Designing a nanobody against an XRE family transcriptional regulator

A site that mixes charged and greasy groups poses a chemical problem: a binder must cover the hydrocarbon while replacing the hydrogen bonds that polar groups give up when water leaves. The target here, an XRE family transcriptional regulator from the Terrabacteria group, presents such a mixture, with an aspartate beside a methionine in a loop between helices.

The target sequence is: MTLFVMDISPLQRSFGLRCKELRSKSGYSQVQFANRIGMDRSYYASIEVGRRNVSLSNLCKIANGFDMTIAALMTGVTEKTD

The starting nanobody (VHH) sequence is: QLQLVESGGGLVQAGGSLRLSCTASGSTFAMGWFRQGPGKEREFVAYISGLTGGPYYADSVKGRFTISRDNAKNTLYLQMNSLKSEDTAVYYCAARLSVYDPSYVWGKGTRVTVSS

All structures and outcomes here come from a structural model, so they are plausible predictions that no measurement has confirmed. Numbering is sequential rather than by an antibody scheme.

At the start, binder F29, Y47, S49, G50, L51 and R96 gather around target D67, while binder V99, Y100 and P102 cover neighbouring surface. Each candidate is made from, and compared with, the best design so far, called the incumbent.

1. Binder L51 rests against target D67 and M68 and has a backbone hydrogen bond to D67. What does L51→Y do? The candidate ranks worse and is set aside. It has no reliable pose from which to read contacts, but a rigid ring may fit beside this loop less easily than leucine.

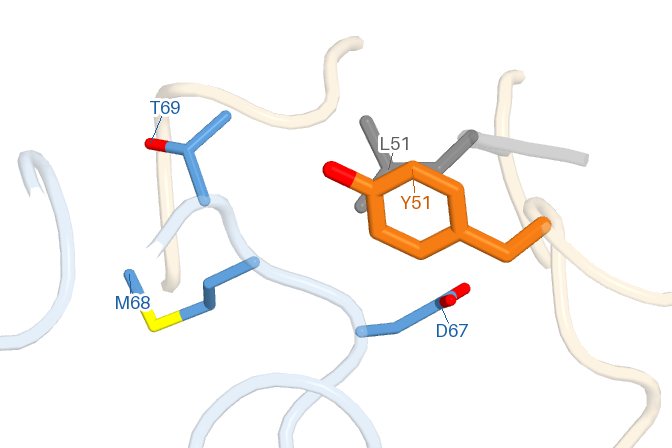
L51→Y, with the old side chain in gray, the new one in orange and target D67, M68 and T69 in blue. Only one of the repeated predictions is pictured each time, with dashes for its possible hydrogen bonds; some don't hold up in repeat predictions, and the text doesn't count them.

2. How does P102→M fare, given that this binder proline lies against target L22, K25 and M68? Predicted binding is essentially unchanged, so proline stays. Methionine keeps those partners and adds target S26 and F66, while gains elsewhere include a salt bridge from binder R96 to target D67. Its extra reach may be offset by the cost of ordering a more flexible residue.

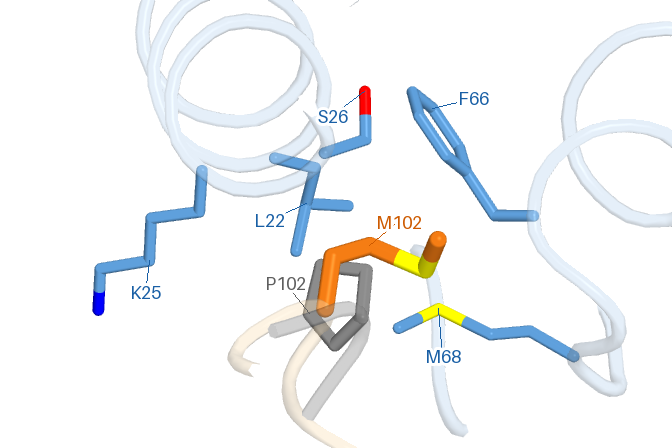
P102→M among target L22, K25, S26, F66 and M68.

3. Binder R96 hydrogen-bonds to the backbone of target F66 and D67. What follows from R96→Y? The predicted effect is strongly negative, and arginine is retained. No dependable pose emerges. Tyrosine probably cannot reproduce the way arginine presents donors to backbone carbonyls from the end of a flexible chain.

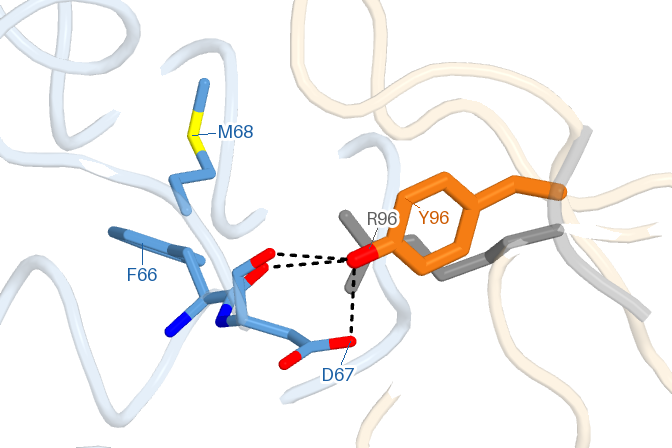
R96→Y beside target F66, D67 and M68.

4. Binder A30 only grazes target D67. Does removing its methyl group with A30→G matter? The candidate ranks far better and becomes the incumbent. Glycine also just grazes D67, although binder F44 now lies against target R36. The local contacts do not explain so large a gain; less bulk or a freer backbone may let the nanobody settle more comfortably.

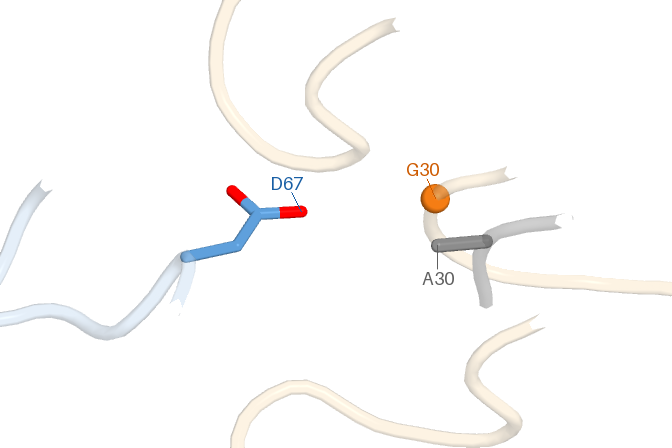
A30→G next to target D67.

5. What happens when S103→D puts a negative charge where the binder's serine brushes target K25? Predicted binding is reduced, and the edit is dropped. Aspartate does form a salt bridge with K25, and binder F34 meets target S26, but binder Y100 loses target A72. The charge pair may not repay that loss and the cost of stripping water from a carboxylate.

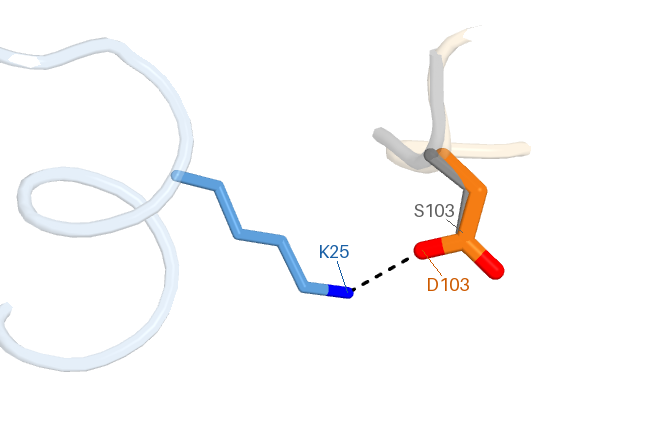
S103→D near target K25, with the old binder laid onto the new pose.

6. Binder S49 hydrogen-bonds to target D67. How does the design respond to S49→G? It ranks lower, so serine remains. Glycine hardly reaches D67, although binder T52 picks up hydrogen bonds to it and contact with target N64. These apparently do not replace a hydroxyl well placed beside the carboxylate.

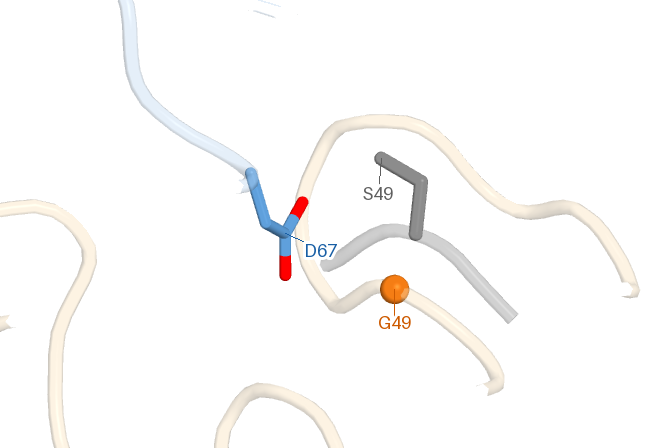
S49→G next to target D67.

7. Can the small polar side chain introduced by R96→T serve where the binder's arginine bonds to the backbone of target F66 and D67? The candidate ranks worse, and the incumbent stands. Threonine only skims D67, though binder P102 gains contact with target F66. It is probably too short to reach the backbone carbonyls.

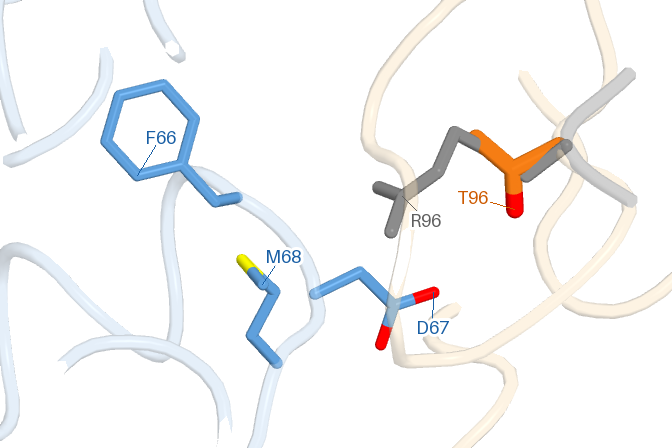
R96→T beside target F66, D67 and M68.

8. Binder S103 brushes target K25, and binder Y104 leans on target S26. What is the effect of S103→R/Y104→F? The pair is predicted to be advantageous and is carried forward. R103 packs against K25, while F104 lightly touches target S26 and Y28. Arginine's hydrocarbon stretch may lie along the lysine with the like charges held apart, but neither edit can be credited alone.

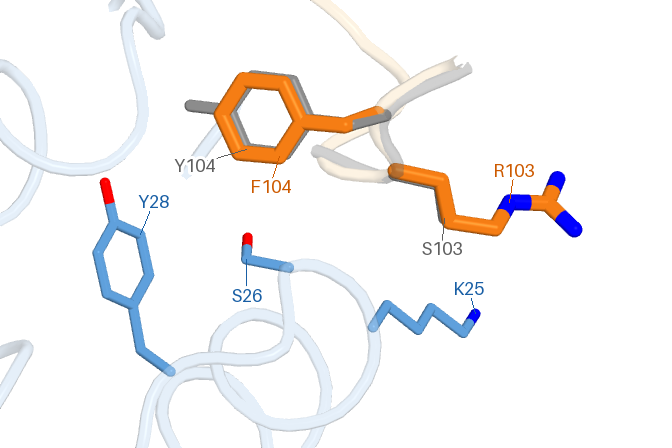
S103→R/Y104→F with target K25, S26 and Y28.

9. Binder P102 now has a backbone hydrogen bond to target S26 as well as its contacts with L22, K25 and M68, while binder F104 skims target S26 and Y28. Where does P102→Y/F104→T rank? It falls far below the incumbent and is discarded. The pose shifts, with Y102 against target R18 and L22, and T104 just reaching K25. Binder F34 slides from target Y28 to S26 and G27, and binder R42 and F44 lose target Q32 and R36 respectively. The bulky tyrosine may displace the nanobody, though losing the ring at 104 could also contribute.

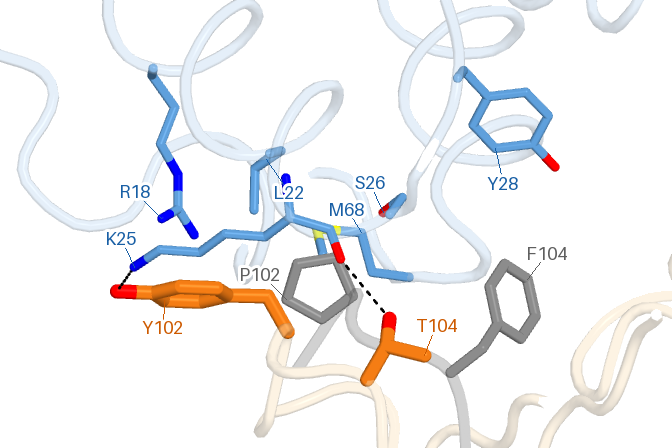
P102→Y/F104→T with target R18, L22, K25, S26, Y28 and M68.

10. Target D67 is covered by binder F29 and hydrogen-bonded by binder S49. How does it receive the positive charges of F29→K/S49→K? Predicted binding is greatly reduced, and neither edit is kept. The pose is uncertain. Long, charged side chains may crowd a space that suits a ring and a small hydroxyl, although their separate effects are unknown.

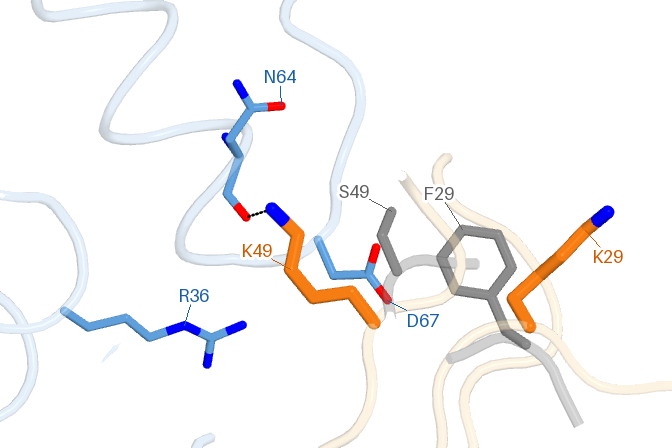
F29→K/S49→K with target R36, N64 and D67.

11. Binder V99 sits against target M68, and binder R103 against target K25. What comes of V99→I/R103→S? The predicted effect is negative, leaving the incumbent in place. Isoleucine keeps M68 and adds target T69, while serine scarcely touches K25. Lost packing at 103 is a plausible cause, but the larger residue at 99 may share responsibility.

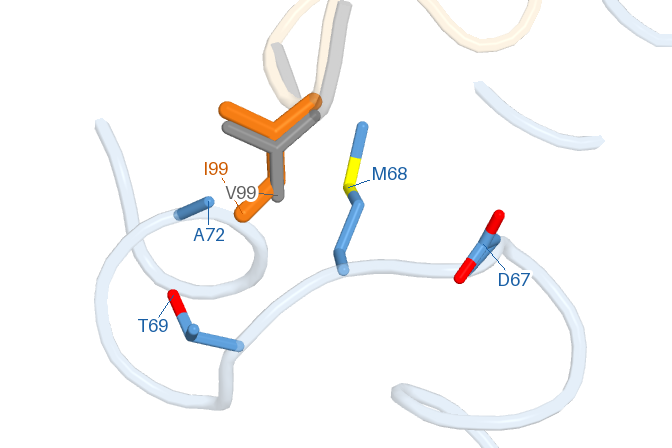
V99→I with target D67, M68, T69 and A72.

12. In the incumbent, binder L51 contacts target M68 and T69, and binder Y56 lies against target R36. How does L51→N/Y56→L compare? It ranks far worse and is not adopted. Without a trustworthy pose, the cause is unclear: asparagine may cover the methionine poorly, and leucine offers the arginine neither an aromatic face nor a hydrogen-bond acceptor.

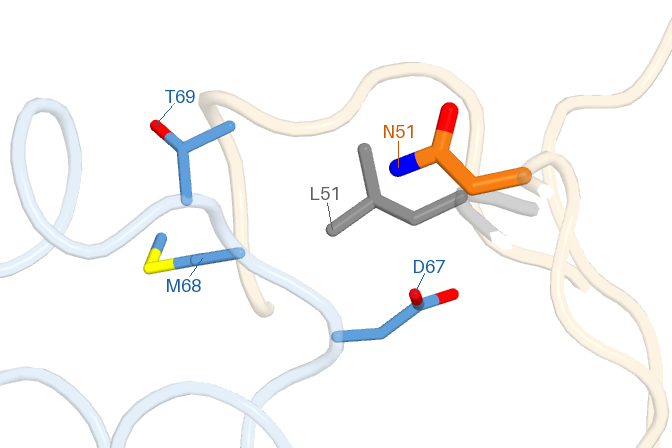
L51→N beside target D67, M68 and T69.

13. What does Y56→N do, exchanging the binder ring that rests on target R36 for a small amide? Predicted binding is improved, making this candidate the incumbent. N56 hydrogen-bonds to R36, although binder R96 loses its bond to the backbone of target D67. The amide oxygen probably suits the arginine's donors better than the ring's packing does.

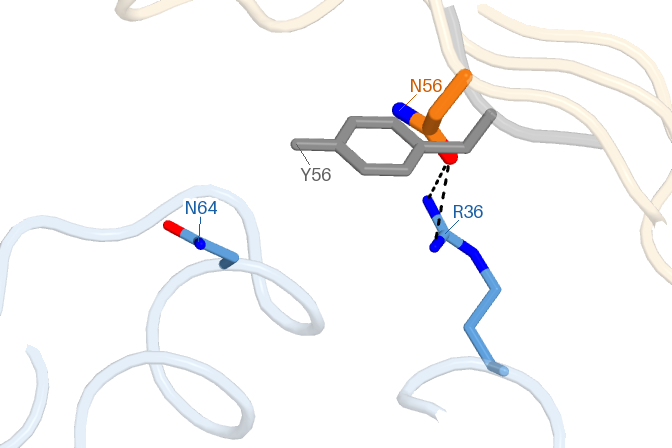
Y56→N with target R36 and N64.

14. Binder F29 covers target D67. Does adding a hydroxyl through F29→Y make a difference? The edit is predicted to be tolerated, ranking about level, and phenylalanine stays. Tyrosine preserves the packing and adds a hydrogen bond to the D67 backbone. That bond may merely replace one with water.

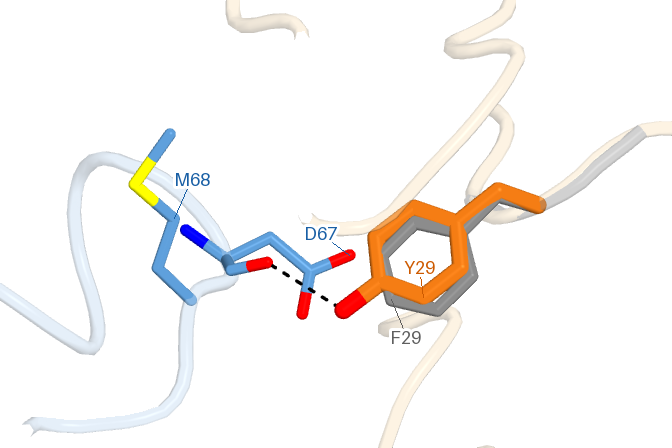
F29→Y beside target D67 and M68.

15. Binder R103 lies along target K25. What happens when R103→Q removes its charge? The candidate ranks about the same, so arginine is retained. Glutamine also packs against K25, binder R96 gains a hydrogen bond to target S26, and both R96 and binder P102 pack against target F66. The tie suggests that reach matters more than positive charge at 103.

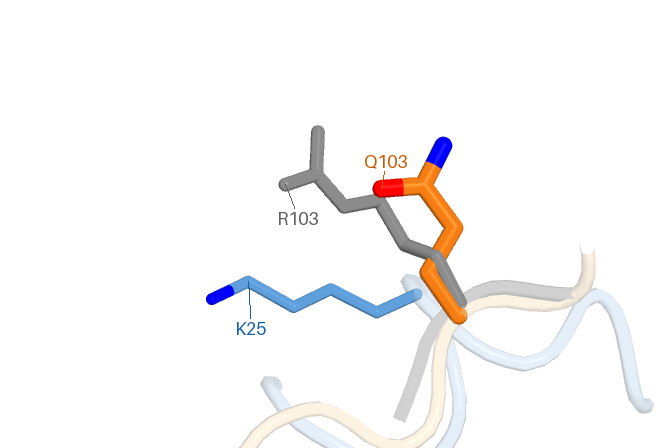
R103→Q next to target K25.

16. Binder S49 bonds to target D67, while binder P102 nestles against target L22, K25 and M68 with a backbone bond to S26. How does S49→K/P102→V fare? The pair is predicted to be severely damaging and is rejected. No convincing pose is found. Lysine at 49 also appears in candidate 10, which makes it a suspect, but the loss of proline's rigidity cannot be excluded.

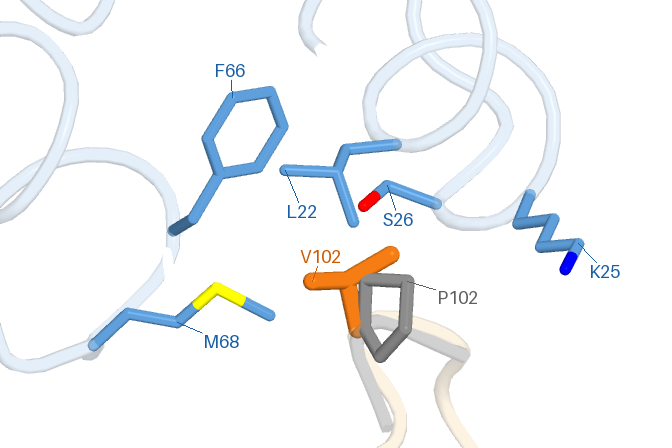
P102→V with target L22, K25, S26, F66 and M68, the variant laid onto the earlier design's pose.

17. Binder R96 still hydrogen-bonds to the backbone of target F66. What does reversing its charge with R96→D bring? The candidate ranks far lower, and the incumbent holds. Its placement is unresolved, but aspartate cannot donate to a carbonyl and would probably repel nearby target D67.

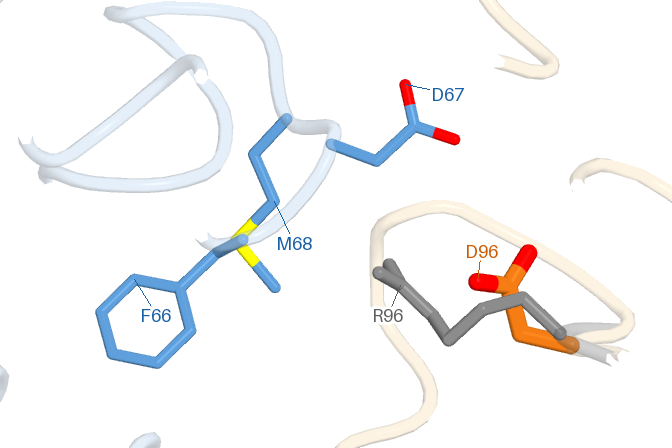
R96→D with target F66, D67 and M68, the variant laid onto the earlier design's pose.

18. Binder N56 bonds to target R36, and binder V99 touches target M68. What results from enlarging both with N56→Q/V99→Y? Predicted binding is reduced, so both edits are left behind. Glutamine keeps the R36 bond, but Y99 contacts target A72 instead of M68. Binder Y100 loses A72, while binder L51 gains contact with target D67. The tyrosine seems to displace its neighbour, though the longer glutamine may also carry a cost.

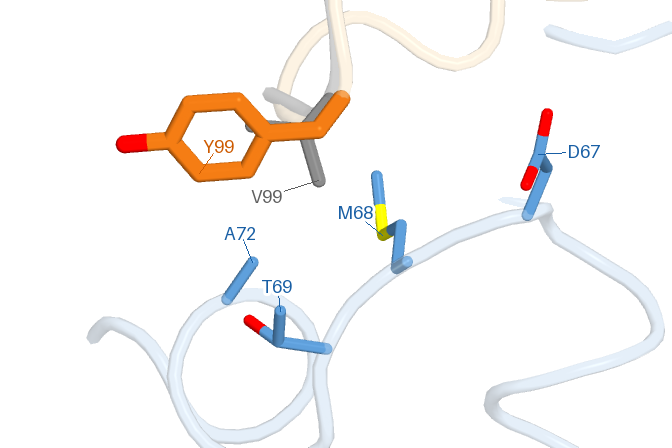
V99→Y with target D67, M68, T69 and A72.

The best design overall is candidate 13, which carries A30→G/Y56→N/S103→R/Y104→F. It ranks far better than the start, and its interface is predicted with confidence.

Its sequence is: QLQLVESGGGLVQAGGSLRLSCTASGSTFGMGWFRQGPGKEREFVAYISGLTGGPNYADSVKGRFTISRDNAKNTLYLQMNSLKSEDTAVYYCAARLSVYDPRFVWGKGTRVTVSS

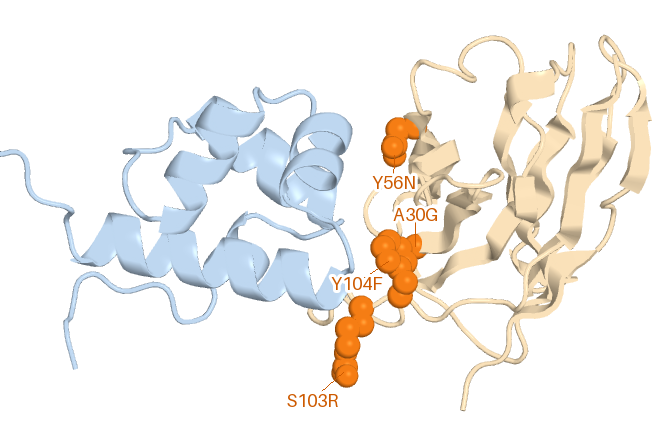
The whole final complex, with the target in pale blue, the binder in pale orange and the side chains that differ from the start as orange spheres.

The predictions favor a binder that surrounds target D67 with neutral hydrogen-bond donors, from Y47, S49 and the G50 backbone, and covers it with phenylalanine or tyrosine at 29. Nearby, glycine is strongly preferred to alanine at binder position 30. Arginine at 96 reaches the target F66 backbone and outranks every replacement tried.

Around target M68, they favor the aliphatic binder residues L51, V99 and P102, with methionine tolerated at 102 and Y100 covering target A72. Target R36 is served by binder F44 and a small acceptor, N56. A long side chain at binder position 103, arginine or glutamine, suits target K25. Binder F34 and F104 against target Y28, and binder E41 and R42 bonding to target Q32, complete the modelled interface.

The predictions discourage removing the binder's hydroxyl at 49, or placing tyrosine at 51 or aspartate at 96 or 103. With less certainty, because these edits come in pairs, they also disfavor lysines around target D67 and large rings at binder positions 99 and 102. At this site, an opposite charge or an added contact appears to count for less than a side chain that fits.